The target was acetolactate synthase from Jannaschia.

Target sequence: MIRVAALLLAVATPVVAQETIPSGQALVLWEVMWERIEGGGTQAVLRFIAPGVAREGGTVGPEAALTDLDWLCATHAVPLSRLPAARADSVVITMMDRPVPRGVTDPDATQYFGLYTIENGECSPEDY

Starting nanobody, numbered sequentially like the target: QVQLQESGGGLVQPGGSLRLSCAASGSIFMIIGMGWYRQTPGNQRELVATINSFGRIKYADSLKGRFTISRENAENTVYLQMNSLKPEDTAIYYCKYLLILPDGLAPRYWGQGTQVTVSS

Modelled complex:
Amino acid sequence: MIRVAALLLAVATPVVAQETIPSGQALVLWEVMWERIEGGGTQAVLRFIAPGVAREGGTVGPEAALTDLDWLCATHAVPLSRLPAARADSVVITMMDRPVPRGVTDPDATQYFGLYTIENGECSPEDY
Amino acid sequence: QVQLQESGGGLVQPGGSLRLSCAASGSIFMIIGMGWYRQTPGNQRELVATINSFGRIKYADSLKGRFTISRENAENTVYLQMNSLKPEDTAIYYCKYLLILPDGLAPRYWGQGTQVTVSS
Repeated sequence: MIRVAALLLAVATPVVAQETIPSGQALVLWEVMWERIEGGGTQAVLRFIAPGVAREGGTVGPEAALTDLDWLCATHAVPLSRLPAARADSVVITMMDRPVPRGVTDPDATQYFGLYTIENGECSPEDY
Repeated sequence: QVQLQESGGGLVQPGGSLRLSCAASGSIFMIIGMGWYRQTPGNQRELVATINSFGRIKYADSLKGRFTISRENAENTVYLQMNSLKPEDTAIYYCKYLLILPDGLAPRYWGQGTQVTVSS
């Protein structure tokens, strides 16, 4: 009586290179906060340090920065929103060329902001 | 807190014109964009026009050519020039500001609304 054993080989798929931010700039998520806002539930704010947006010495202009904001919403805010304890009604993505504490005005700092809601797992910019 | 002051609504005959204005005051870090919406009873608010901090303008398709949005940056004011008004333009008009507060939050600020009535 001959028994044939089938050997199932698990094929490890190669790790696909992670999609990079459209501008190619370096950035670091510096702060995340959730706060109730007037007239609109809970807002999540994701604050990034992005030296490349600096007015002097930076390589990322306004149009590229706005494109990067959309990418950051899709790559950081959408996954975060899937966690029940982290869900928010709207999202602000902030990029700063240097650390700017909340409530502090720094006229030398460059900041860009993107405002979003998340609908069906996709970022919807409040597009003005 | 931020306050929106709307003005310019009222009663007008068909074919007439009105100019709405909306000024924002209070503690504001940055204005991202400004816009106008309108609402009739039993319906959702609908877009009329928006203008952002880079000068990008959008209009509702049905209103193209009759309405013009503009802004005055020095006074944080947005305008809506409404020409060739029709009875179907009768609605409550709301301004909306998208702005960043000094604490980094971006609440949605709506005006109280101003009535526009186009009598046939």

All structures and outcomes below are computational, with each verdict resting on a predicted interface rather than a laboratory measurement.

## Design 1: F29S

The first change, F29S, lay in CDR1. The starting nanobody could not be placed reliably on the target, so F29 had no assignable contacts. The variant was predicted to be a far better binder than the starting design and became the baseline. S29 rested against target F113. Removing a bulky ring may have let CDR1 settle beside this aromatic residue, although the uncertain starting structure left that explanation tentative.

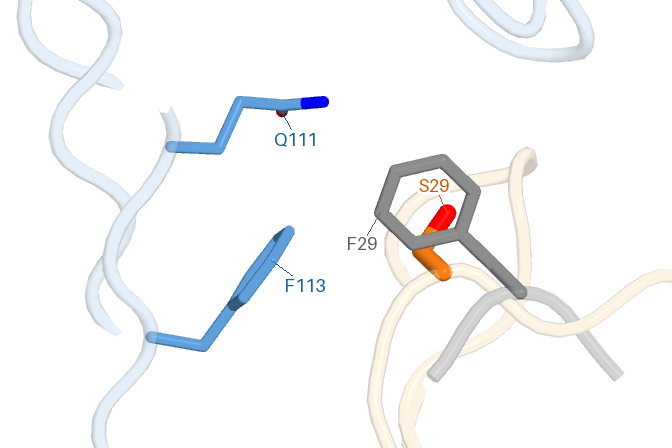
F29S beside target Q111 and F113, with the old side chain in gray, the new one in orange and target residues in blue. The close-ups each come from a single predicted structure, whose polar contacts are dashed; the discussion ignores those that don't recur across predictions.

## Design 2: S53R

S53R replaced a CDR2 serine that had no consistent contact with the target. The modelled interaction was reinforced, and the change was carried forward. R53 formed a hydrogen bond to the backbone of target F113 and a salt bridge with target D127. Its length and positive charge probably let it reach partners that serine could not.

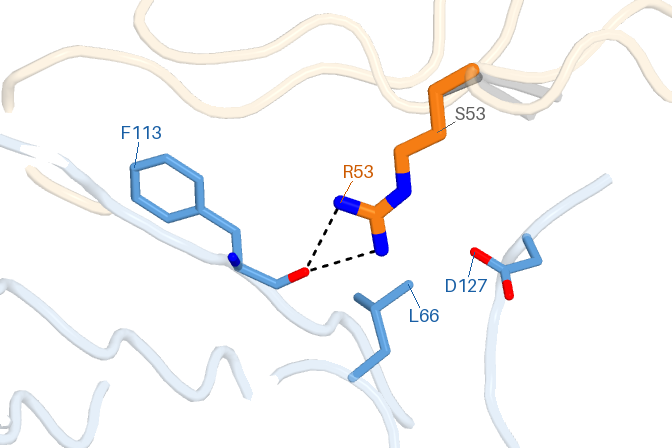
S53R with target L66, F113 and D127.

## Design 3: G33Y

G33Y introduced an aromatic ring in CDR1, where the glycine had only grazed target Y128. The predicted complex appeared far less stable than the baseline, and the change was discarded. No reliable binding arrangement emerged, perhaps because a position that had held no side chain offered too little room for tyrosine.

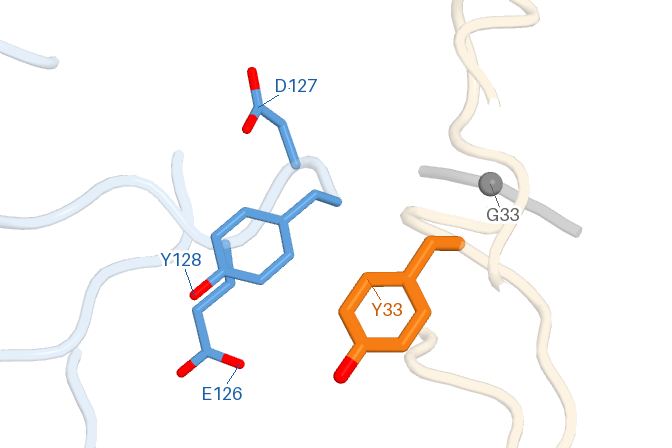
G33Y near target E126, D127 and Y128.

## Design 4: M30V

M30V shortened a CDR1 side chain that lay against target F113. This variant was expected to bind far more weakly than the baseline, which was retained. V30 still met F113, but binder S29 lost its contact with that residue, and binder N52 lost its hydrogen bond to the backbone of target D127. The short, branched valine may have shifted the loop and its neighbours where flexible methionine had accommodated them.

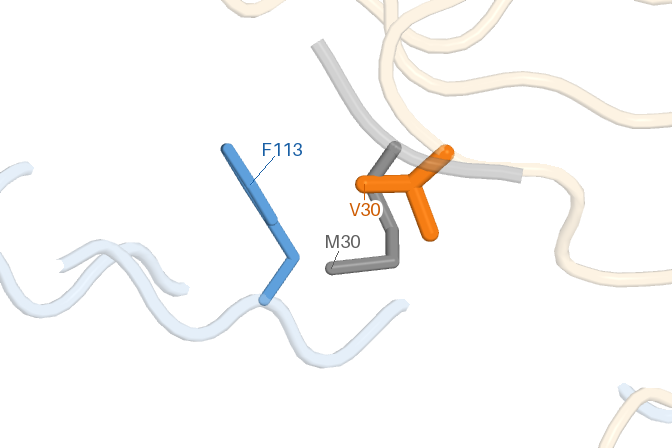
M30V beside target F113.

## Design 5: D103Y

D103Y altered a CDR3 aspartate that shared a backbone hydrogen bond with target R102. The change severely undermined the predicted interaction and was not kept. The variant's position on the target became uncertain. A backbone bond need not depend on the side chain, so the cause may have been tyrosine's bulk, or the loss of an aspartate that shaped the turn and complemented the nearby arginine.

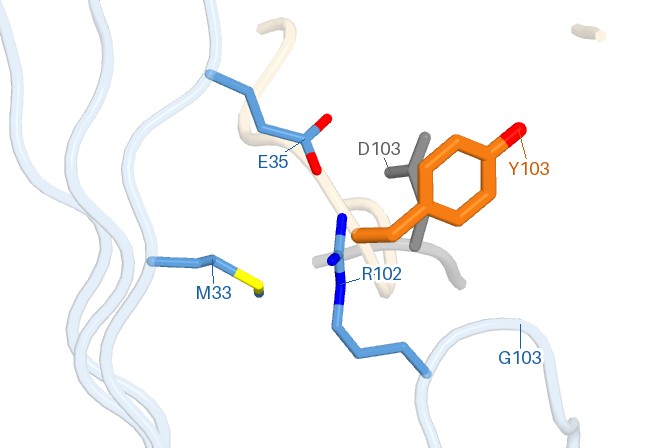
D103Y laid onto the earlier design's pose, with target M33, E35, R102 and G103.

## Design 6: G33P

G33P placed proline at the CDR1 glycine that lightly brushed target Y128. With this change, the modelled complex appeared much less stable than the baseline, and glycine stayed. The nanobody again lacked a dependable placement. Proline restricts the backbone and removes its amide hydrogen; together with the tyrosine result, this suggested that the position needed glycine's small size, its conformational freedom, or both.

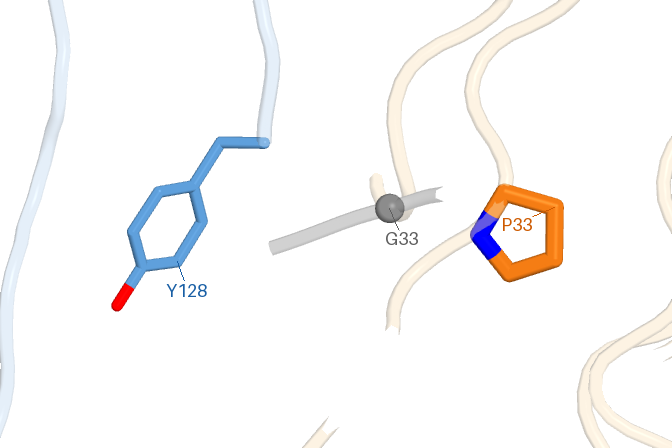
G33P near target Y128.

## Design 7: L105E

L105E put a negative charge on the CDR3 residue that had nestled against target E35, I37 and Q43. The variant was predicted to be a much poorer binder than the baseline and was set aside. No trustworthy complex was obtained. Glutamate probably gave up leucine's nonpolar fit against I37 while bringing a like charge close to E35.

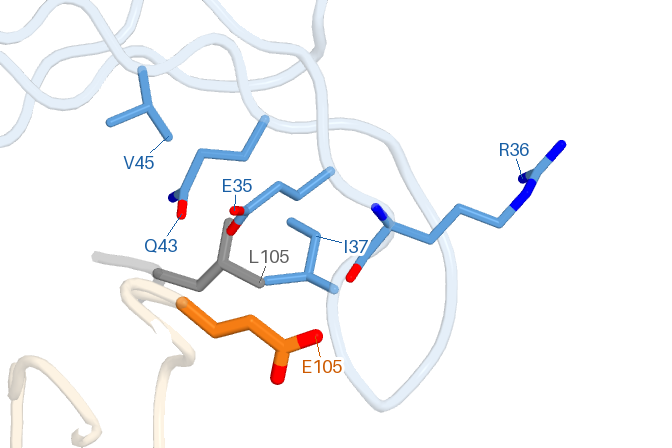
L105E with target E35, R36, I37, Q43 and V45.

## Design 8: R108K

R108K exchanged one basic residue for another in CDR3, where the arginine had made no lasting contact with the target. The computed interaction was strengthened, and the baseline now carried F29S+S53R+R108K. K108 made only marginal contact with target E126. A positive charge suited that acidic neighbour, but arginine was positive too, so the contacts did not fully explain the gain.

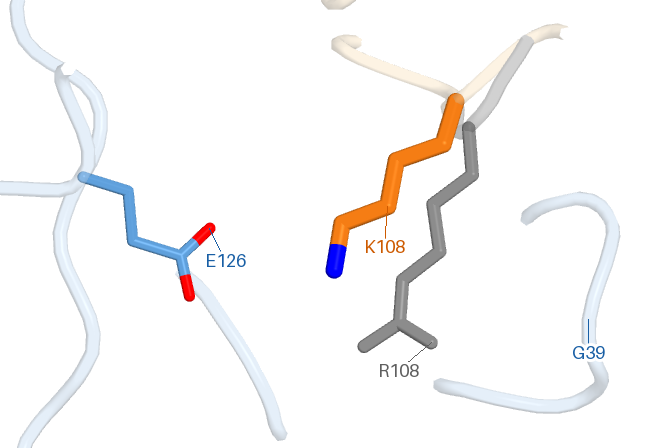
R108K with target G39 and E126.

## Design 9: G104I

G104I added a branched side chain to a CDR3 glycine that skimmed target M33, V45 and V92. The resulting complex was predicted to be far less stable than the baseline, which stood unchanged. The variant could not be positioned with confidence. Although these hydrophobic neighbours might seem to suit isoleucine, the loop probably lay too close to admit it, or required a turn that favored glycine.

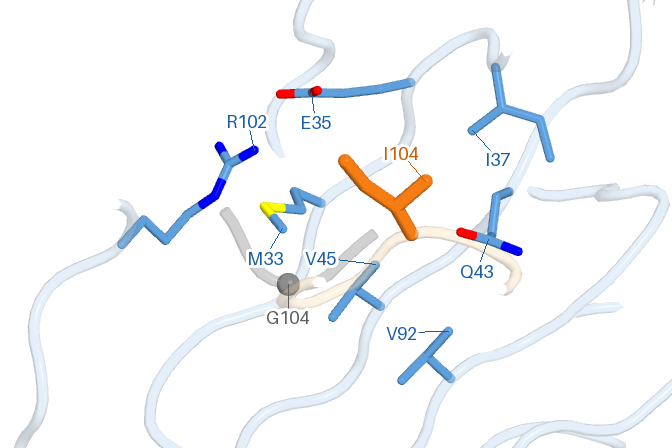
G104I laid onto the earlier design's pose, with target M33, E35, I37, Q43, V45, V92 and R102.

## Design 10: N52K

N52K replaced the CDR2 asparagine that was hydrogen bonded to the backbone of target D127. Predicted binding was far weaker than for the baseline, and the change was dropped. K52 lay against D127 and formed a salt bridge with it, but the backbone bond was gone, and binder D103 now sat near the similarly charged target E35. The new ion pair apparently could not make up for a short, precisely directed hydrogen bond and the added repulsion.

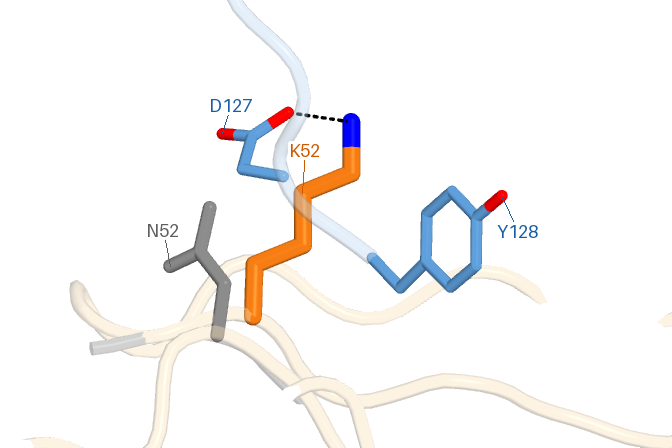
N52K with target D127 and Y128.

## Design 11: R53E

R53E reversed the charge of the CDR2 arginine, whose contact in the current baseline was its hydrogen bond to the backbone of target F113. The modelled interaction was greatly weakened, so arginine remained. E53 found no steady partner, and a new contact between binder L98 and target E126 did not compensate. Glutamate cannot donate a hydrogen bond to a backbone carbonyl and serine was probably too short, suggesting that this position favored a long donor.

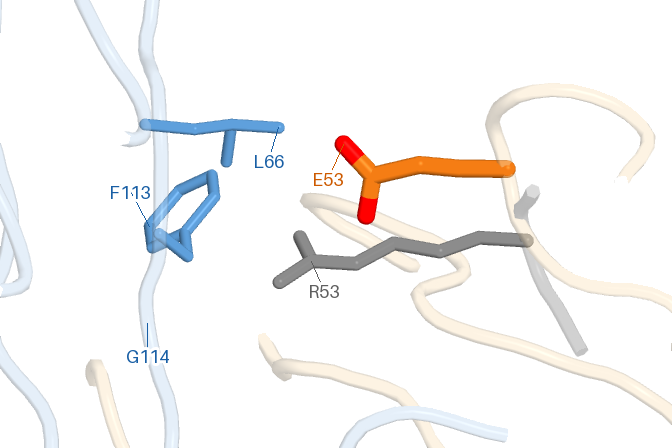
R53E with target L66, F113 and G114.

## Design 12: N52D

N52D swapped amide for carboxylate at the CDR2 residue bonded to the backbone of target D127. The complex appeared far less stable than the baseline in the prediction, and asparagine was retained. D52 and the binder's framework residue Y37 now leaned on target Y128, while binder I32 lost target D127 and binder I100 lost target V92. Both lysine and aspartate had forfeited the backbone bond, which pointed to a need for a compact, neutral hydrogen bond donor.

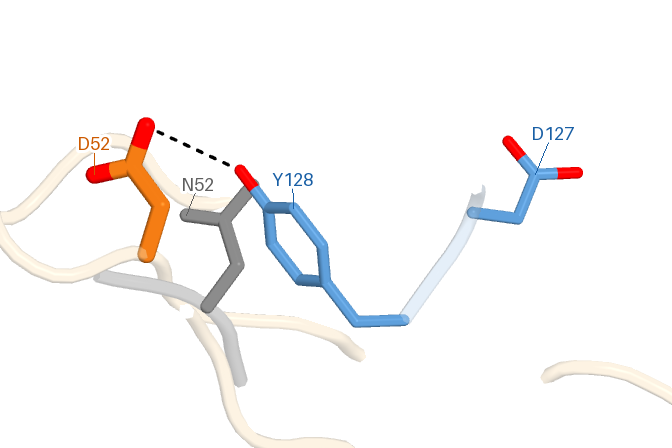
N52D with target D127 and Y128.

## Design 13: I100L

I100L moved the branch point of a CDR3 side chain that sat against target V92 and F113. The variant was expected to be a far worse binder than the baseline and was not adopted. L100 kept F113 but lost V92, and binder S29 also parted from F113. Since the two residues are isomers, shape probably mattered here beyond hydrophobicity alone.

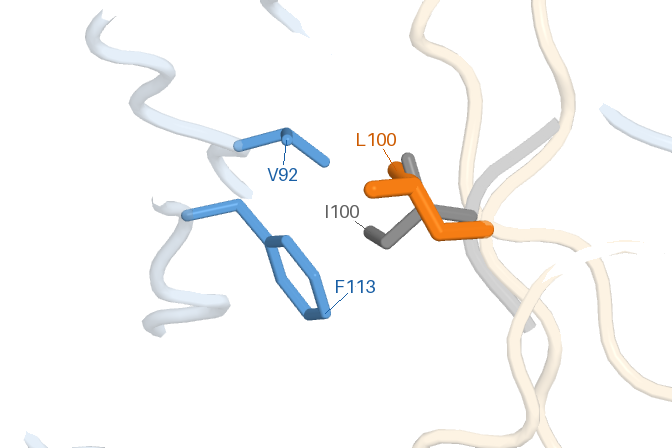
I100L with target V92 and F113.

## Design 14: P102W

P102W replaced a CDR3 proline that rested on target G103 and shared a hydrogen bond with it, backbone to backbone. The predicted interaction was heavily undermined, leaving the baseline in place. W102 preserved the bond but lay against target T105 instead, and binder L98 gained contact with target E126. These contacts did not readily explain the decline, although proline's rigidity may have helped hold the loop in shape.

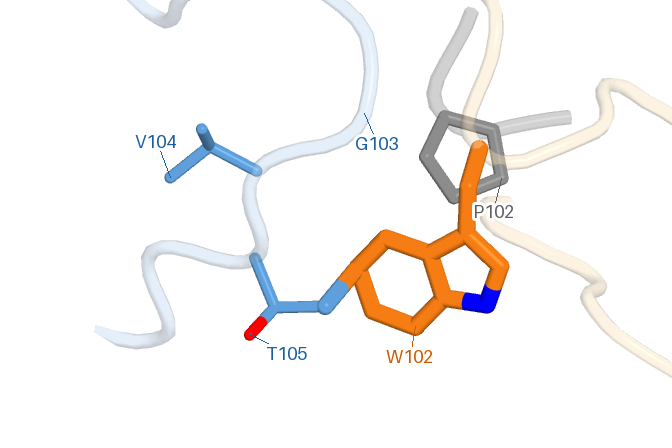
P102W with target G103, V104 and T105.

## Design 15: L105M

L105M substituted an unbranched hydrophobic side chain for the CDR3 leucine that touched target E35, I37 and Q43. The modelled complex appeared less stable than the baseline, and leucine was kept. M105 retained E35 and Q43 but traded I37 for target V45. The penalty was milder than with glutamate, suggesting that the site favored a nonpolar residue and particularly leucine's fit against I37.

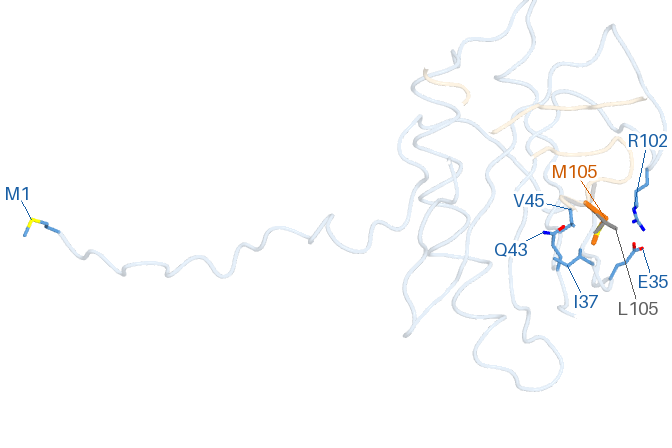
L105M with target M1, E35, I37, Q43, V45 and R102.

## The resulting design and the target's preferences

The best design overall carried F29S+S53R+R108K. It was predicted to bind far better than the starting nanobody, with a confidently modelled interface.

Final sequence: QVQLQESGGGLVQPGGSLRLSCAASGSISMIIGMGWYRQTPGNQRELVATINRFGRIKYADSLKGRFTISRENAENTVYLQMNSLKPEDTAIYYCKYLLILPDGLAPKYWGQGTQVTVSS

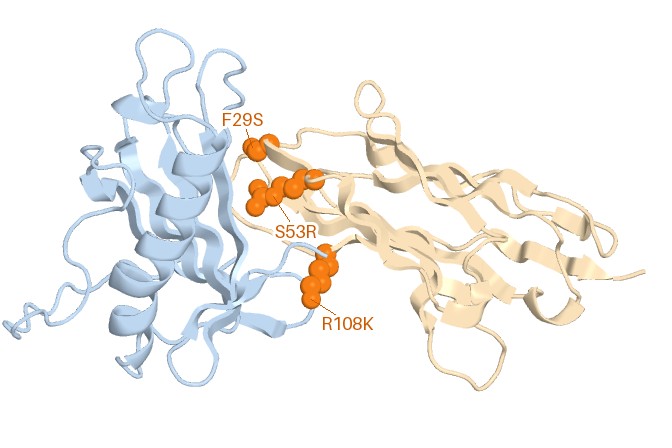
The whole final complex, with the target in pale blue, the binder in pale orange and side chains that differ from the start as orange spheres.

The predictions favored close packing around target F113, supplied by a small serine at binder position 29, a flexible methionine at 30 and an isoleucine at 100 that also reached target V92. In CDR2, they favored hydrogen bond donors directed at the target backbone: a long arginine at 53 for F113 and a compact asparagine at 52 for D127. In CDR3, they favored proline at 102 and aspartate at 103 along the target loop containing R102 and G103, and leucine at 105 against target E35, I37 and Q43. Lysine was preferred to arginine at 108, although it lay outside the main interface.

Other contacts were modelled but never varied. Binder T50, K58, K96 and L98 surrounded target Y128, and binder R56 bonded to its backbone. Binder I32 and A106 met target L115, with A106 also forming a backbone hydrogen bond with target Q43, while binder F54 touched target L66.

The predictions argued against replacing the binder's glycines at 33 and 104, introducing large aromatics at 102 or 103, and placing acidic residues at 52, 53 or 105. They also disfavored trading the backbone bond at 52 for a salt bridge, and even conservative hydrophobic exchanges at 30, 100 and 105, where the modelled fit appeared to depend on the exact shape of the side chain.